Mutating a nanobody against an aryl-sulfate sulfotransferase

A leucine on one of the target's helices, ringed by aromatic side chains from the starting nanobody, is the landmark of this site. The target is an aryl-sulfate sulfotransferase from Alphaproteobacteria. Every structure here, and every gain, loss or tie in binding, is computed rather than measured.

Target: MLKKRSFTIQGHRTSVALEPEFWAAFDEAVAHDRITPTGWITQLDEARSTPLASAIRVELLRRAGLKLKQVQPDQ

Starting nanobody: EVQLVESGGGLVQPGRSLTLSCAASGFTIEHLVMGWYRQAPGKQRELVAAILSDITDYADSVKGRFTISRDNAKNSIYLQMNSLRPEDTALYYCAAYNFRTGSGYWGQGTQVTVSS

Here is the predicted structure of the unmutated complex.
Amino acid sequence: MLKKRSFTIQGHRTSVALEPEFWAAFDEAVAHDRITPTGWITQLDEARSTPLASAIRVELLRRAGLKLKQVQPDQ
Amino acid sequence: EVQLVESGGGLVQPGRSLTLSCAASGFTIEHLVMGWYRQAPGKQRELVAAILSDITDYADSVKGRFTISRDNAKNSIYLQMNSLRPEDTALYYCAAYNFRTGSGYWGQGTQVTVSS
Repeated sequence: MLKKRSFTIQGHRTSVALEPEFWAAFDEAVAHDRITPTGWITQLDEARSTPLASAIRVELLRRAGLKLKQVQPDQ
Repeated sequence: EVQLVESGGGLVQPGRSLTLSCAASGFTIEHLVMGWYRQAPGKQRELVAAILSDITDYADSVKGRFTISRDNAKNSIYLQMNSLRPEDTALYYCAAYNFRTGSGYWGQGTQVTVSS
């Protein structure tokens, strides 16, 4: 089930709908980068070549892959 | 008990295919980041493929040849490996990450050897 959050990006009101697991990943990424949620999305929106929600999902998954590499249990 | 168990590794000739499987027990994978990683001797462990919901990501070196998939009913992920090369030789690990708990889980690995 998608959940919607709204942001004002460069003067435009934009709604983003993501799965809850992607919102959890987003919250972690925003906290890690120490910027505002809108700031995080604005940076990605400026760089993207794909629809915004898709670009967000791909970036969050890329970050998750790197994060998981660093979180290893003891052998 | 929480486990990830990989299977399907083996010795194959270059150009052939293998399917790796990873079954999870003790937790549900549906809402977790799942991934395949590999480690060749003398190299660092690298991401091969990851999946969350319907979104996938691949290392450039395997894009177009490998496909990750998830079957929630079987609580398992798979890696279809086509057009295998000697450079794909590695120990392949299944891994899971939960953003809500910060927990990561790793399997013990399955060996893939691509050689004449």

Numbering runs sequentially along each chain, without an antibody scheme. The leucine is target Leu68, which meets binder Tyr37, Ala95, Tyr97 and Trp106, while CDR2 covers target Phe22 and Leu61. Each trial mutates the reference, meaning the best design so far.

Trial 1, I55D+G102Y+G104Y, is predicted to bind far more weakly. Binder Ile55 in CDR2 lies against target Phe22, Arg57, Val58 and Leu61, while the two CDR3 glycines make little contact. The mutant cannot be placed reliably. A charge in that largely greasy patch could be responsible, as could the bulky tyrosines.

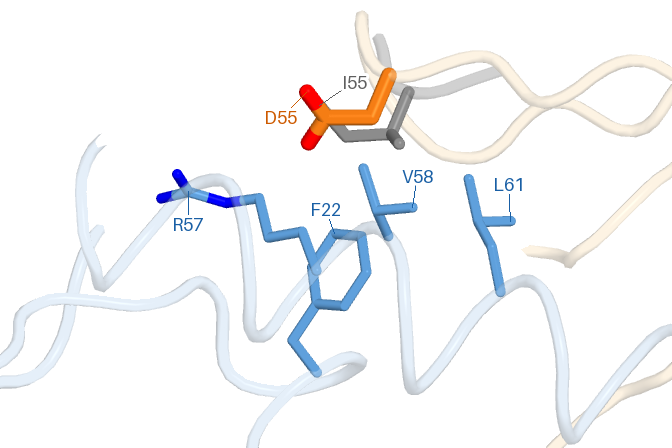
I55D beside target Phe22, Arg57, Val58 and Leu61, with the old side chain gray, the new one orange and target residues blue. The close-ups each come from a single predicted structure, whose polar contacts are dashed; the discussion ignores those that don't recur across predictions.

In trial 2, D57A weakens predicted binding. Both aspartate and alanine at this CDR2 position touch target Leu61, so the contacts leave the loss unexplained.

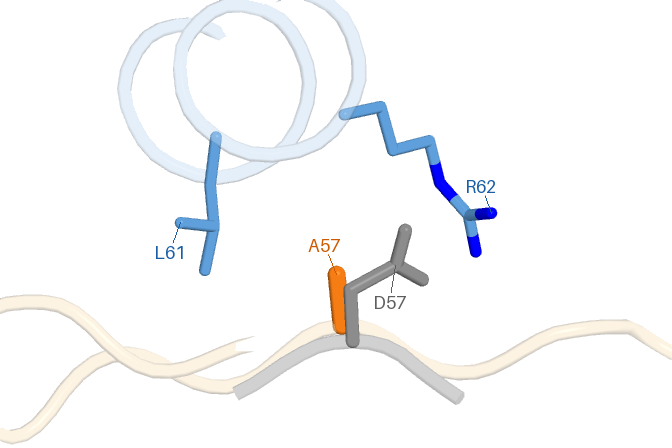
D57A with target Leu61 and Arg62.

With L52F in trial 3, the nanobody is expected to bind much more weakly. Binder Leu52 in CDR2 rests on target Glu21 and Phe22, and the mutant finds no convincing binding mode. The larger ring may not fit among its present neighbours.

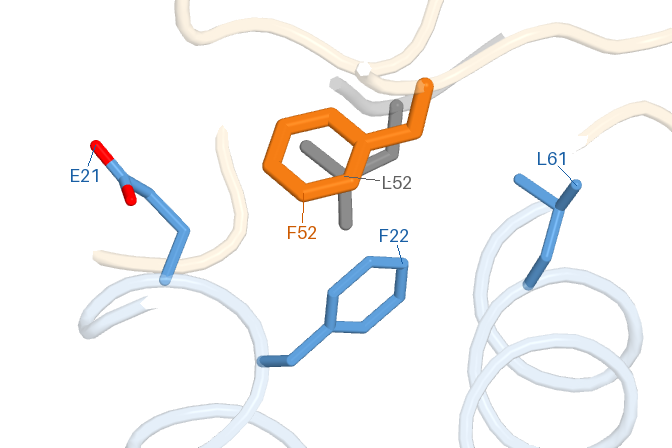
L52F near target Glu21, Phe22 and Leu61.

Trial 4, G102K, leaves predicted binding about the same. Neither residue at this CDR3 position holds a contact with the target, although binder Arg45 loses its hydrogen bond to target Gln72. The glycine stays.

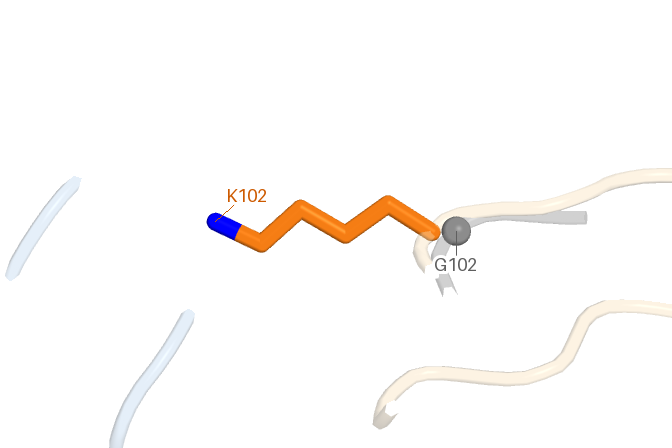
G102K, with no target residue close enough to draw.

Trial 5 combines S53D+D57W+Y97V and is predicted to bind more weakly. In CDR2, Asp53 loses the serine's faint contacts, and Trp57 leaves target Leu61 for Val58 and Arg62. In CDR3, Val97 keeps target Leu68 but gives up the tyrosine's hydrogen bond to Glu28 and its packing against Lys67. The whole nanobody shifts, and no single mutation can be blamed.

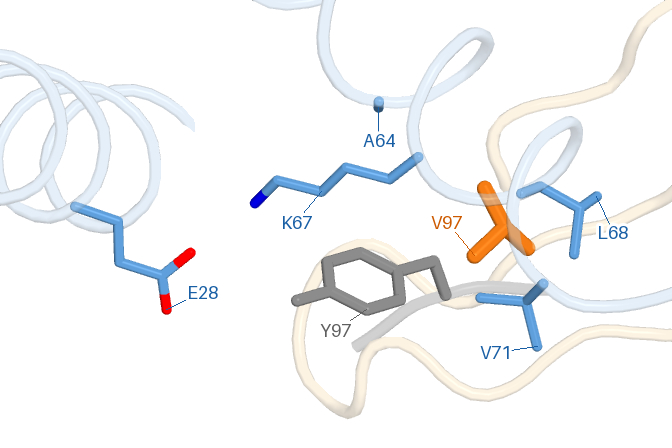
Y97V among target Glu28, Ala64, Lys67, Leu68 and Val71.

For V33I+F99W+G104E, trial 6, the prediction is much weaker binding. Ile33 in CDR1 still touches target Ala64, and Glu104 reaches target Leu68 and Val71. In CDR3, Phe99 covers target Ala24, Ala25, Glu28 and Ala64, whereas tryptophan meets Glu21 and Ala24. An oversized ring or a carboxylate against nonpolar side chains might account for the drop.

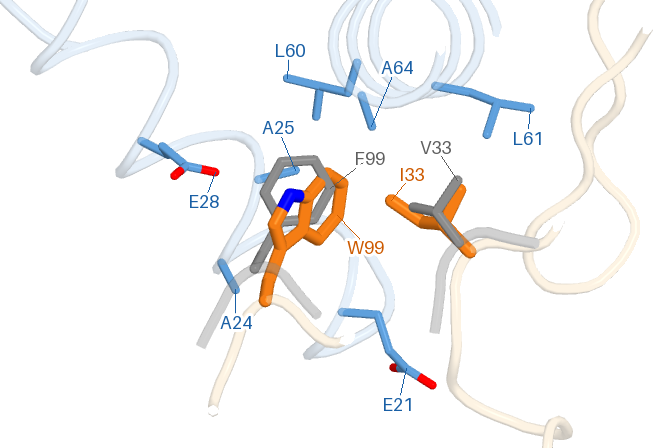
F99W and V33I with target residues including Glu21, Ala24, Ala25 and Ala64.

Trial 7, Y97E, is predicted to bind more weakly. The glutamate stays against target Lys67 and Leu68 and forms a salt bridge with the lysine, but the hydrogen bond to target Glu28 goes. The charge pair apparently cannot replace the ring and its hydroxyl.

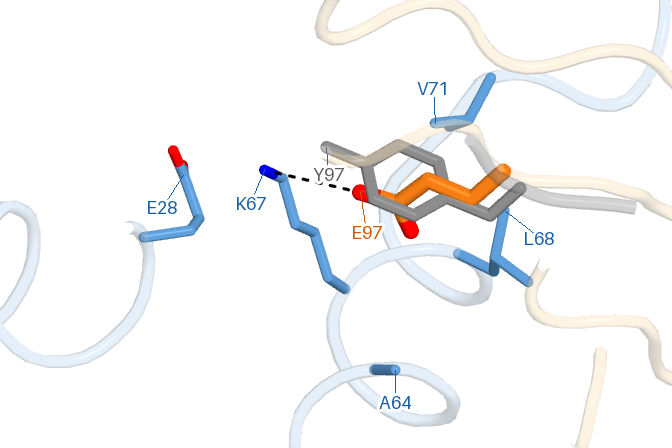
Y97E beside target Glu28, Lys67 and Leu68.

Trial 8, S53K, is predicted to bind more tightly. Binder Ser53 only grazes target Glu19, Glu21 and Phe22, whereas lysine lies against them and forms a salt bridge with Glu21. A long, positive side chain plausibly suits this acidic edge. This design becomes the reference.

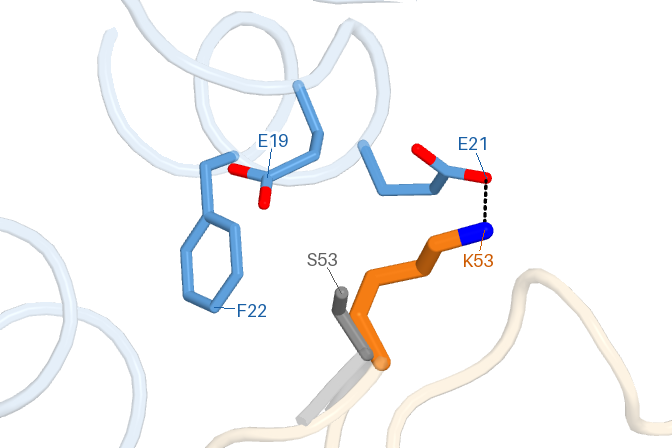
S53K beside target Glu19, Glu21 and Phe22.

I55V+D57N+Y97T, in trial 9, lowers predicted affinity. Val55 keeps the isoleucine's partners, and Asn57 adds target Arg62. Thr97 retains only target Leu68, losing the hydrogen bonds that Tyr97 makes to Glu28 and Lys67 in this reference. That fits the other replacements of Tyr97, though its effect is not isolated here.

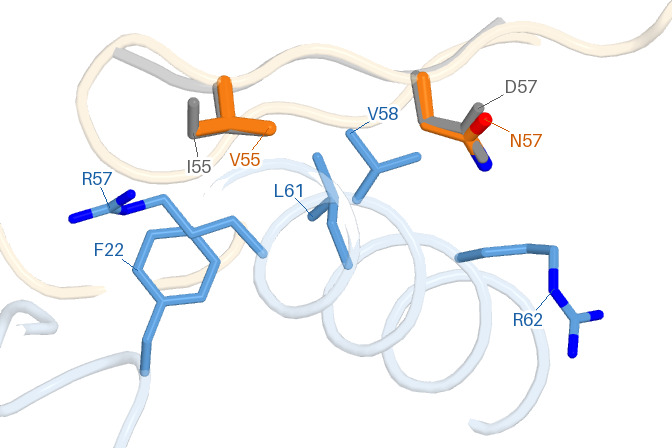
I55V and D57N with target Phe22, Arg57, Val58, Leu61 and Arg62.

In trial 10, I55T+G104A is expected to bind more tightly. Threonine, branched like isoleucine, keeps target Phe22, Arg57, Val58 and Leu61. Where Gly104 merely brushes target Leu68, alanine's methyl group reaches Val71. That small hydrophobic contact may help, but either mutation could be responsible, and both join the reference.

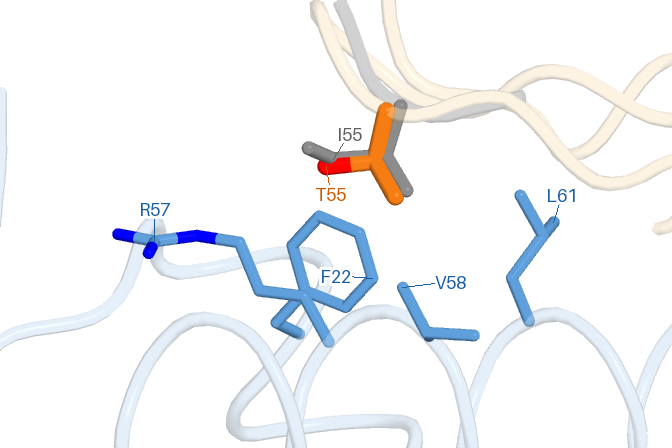
I55T against target Phe22, Arg57, Val58 and Leu61.

Trial 11 tries L52F on this reference, and predicted binding falls steeply. The ring touches target Glu21 and Phe22 as leucine does, but binder Lys53 loses its salt bridge to Glu21, and binder Phe99 now meets Glu21 and Phe22 too. The two binder rings may be crowding one patch.

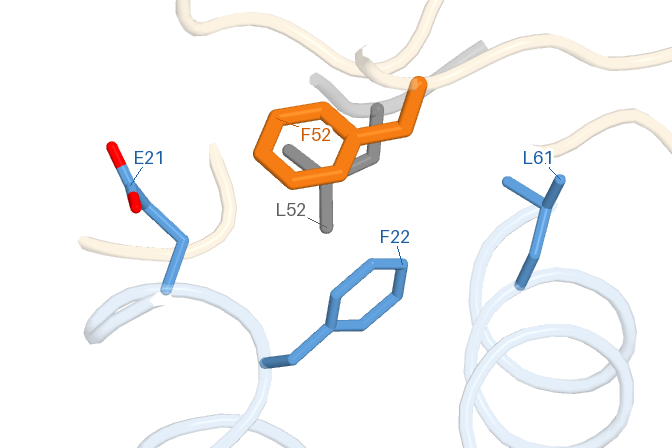
L52F with target Glu21, Phe22 and Leu61.

Trial 12, L52F+F99L+R100I, is predicted to bind more tightly. Phe52 adds target Glu19 to its partners. Leu99 leaves the alanine-rich surface for target Glu21 and Phe22, and Ile100 in CDR3 meets Glu21, where arginine only skims target Pro20. Binder His31 loses its hydrogen bond to Glu21, and binder Val33 loses target Ala64. Since L52F alone fares badly, the CDR3 changes seem to matter, perhaps because a smaller residue 99 makes room for the ring. All three mutations are carried forward.

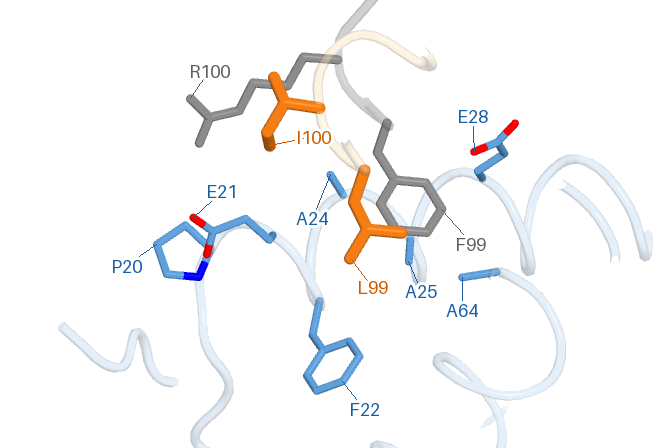
F99L and R100I near target Pro20, Glu21, Phe22, Ala24 and Ala25.

S103A, trial 13, makes no real difference to predicted binding. Neither serine nor alanine at this CDR3 position engages the target steadily, and the reference stands.

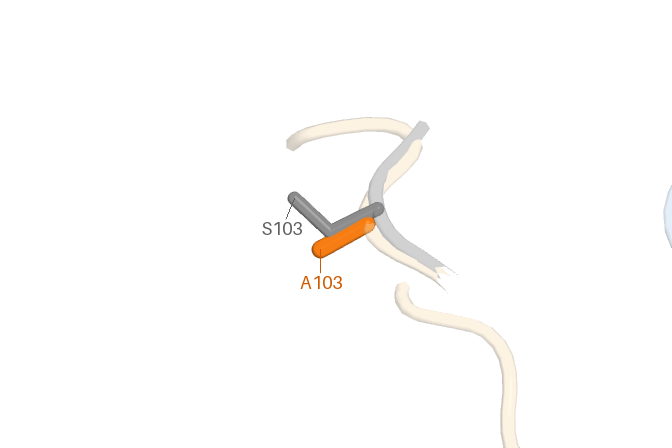
S103A, with no target residue near enough to show.

Trial 14 returns to G102K, and predicted affinity is essentially unchanged. Unlike glycine, the lysine now reaches target Glu28 and forms a salt bridge. Such a pair may gain little over contact with water, and the mutation is not kept.

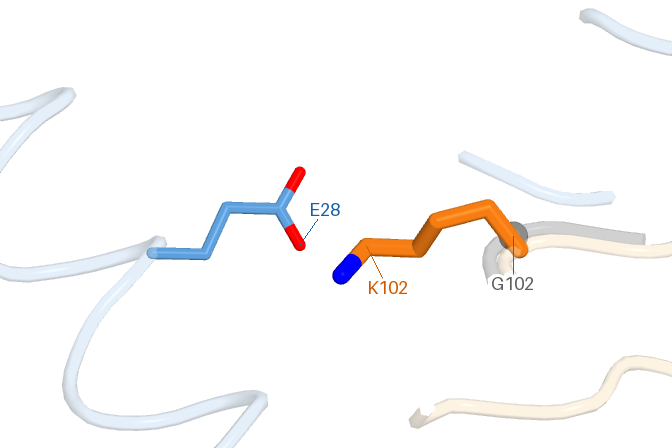
G102K with target Glu28.

In trial 15, V33A+A95V+L99P is predicted to bind far more weakly. Ala33 nearly loses the valine's contact with target Leu61, Val95 in CDR3 stays on Leu68, and Pro99 trades target Phe22 for Ala25. Binder His31 and Lys53 regain polar bonds to target Glu21, but CDR2 loses packing against Glu19, Phe22 and Leu61. A cavity at position 33 or a loop constrained by proline could loosen the fit.

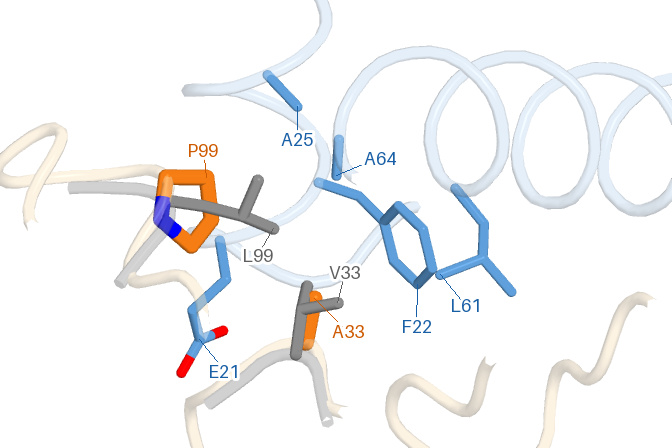
L99P and V33A with target Glu21, Phe22, Ala25, Leu61 and Ala64.

With T55E, trial 16, the design is expected to bind more weakly. Glutamate keeps target Phe22 and Arg57 but loses Val58 and Leu61, and no salt bridge forms with the arginine. A compact, uncharged side chain seems better matched to this patch.

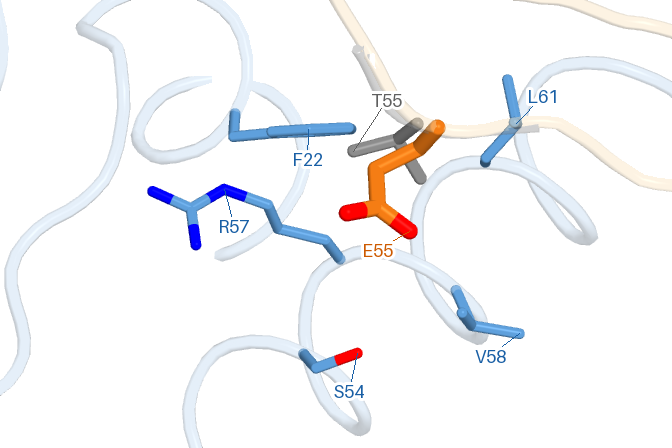
T55E beside target Phe22, Arg57, Val58 and Leu61.

The best design is that of trial 12, which carries L52F+S53K+I55T+F99L+R100I+G104A. It is predicted to bind far more tightly than the start, with a confidently modelled interface.

Final nanobody: EVQLVESGGGLVQPGRSLTLSCAASGFTIEHLVMGWYRQAPGKQRELVAAIFKDTTDYADSVKGRFTISRDNAKNSIYLQMNSLRPEDTALYYCAAYNLITGSAYWGQGTQVTVSS

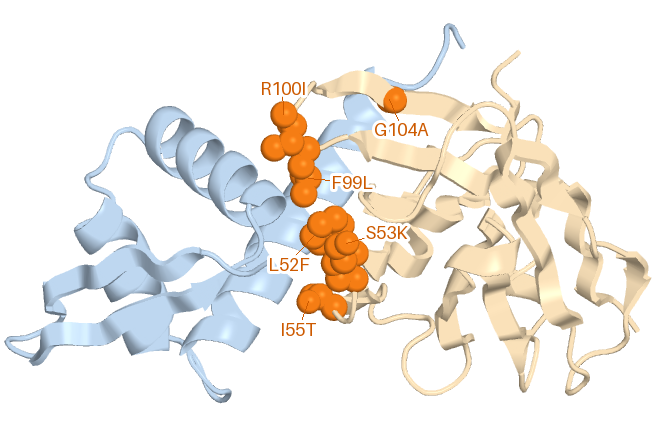
The final complex, with the target pale blue, the binder pale orange and the side chains that differ from the start as orange spheres.

The predictions favor a binder that covers both the Leu68 region and the Phe22 and Leu61 patch of this target. Binder Tyr37, Ala95, Tyr97 and Trp106 enclose Leu68, with Ala104 on target Val71 and framework Arg45 hydrogen bonding to target Lys69 and Gln72. The framework positions go untested, but every design that replaces Tyr97 fares worse.

On the other patch, the predictions favor compact, uncharged Thr55, with binder Val33, Ala50 and Asp57 against target Leu61. Hydrophobic residues at binder positions 52, 99 and 100 cover the surface around target Glu21 and Phe22, with Phe52 favored only in the company of Leu99 and Ile100. Lys53 helps when introduced, although its salt bridge is absent from the final model.

The things to avoid are acidic side chains at binder positions 55 and 97, phenylalanine at both 52 and 99 and, less certainly, tryptophan or proline at 99. A new salt bridge is not enough reason to keep a mutation, especially when it displaces a side chain that already fits.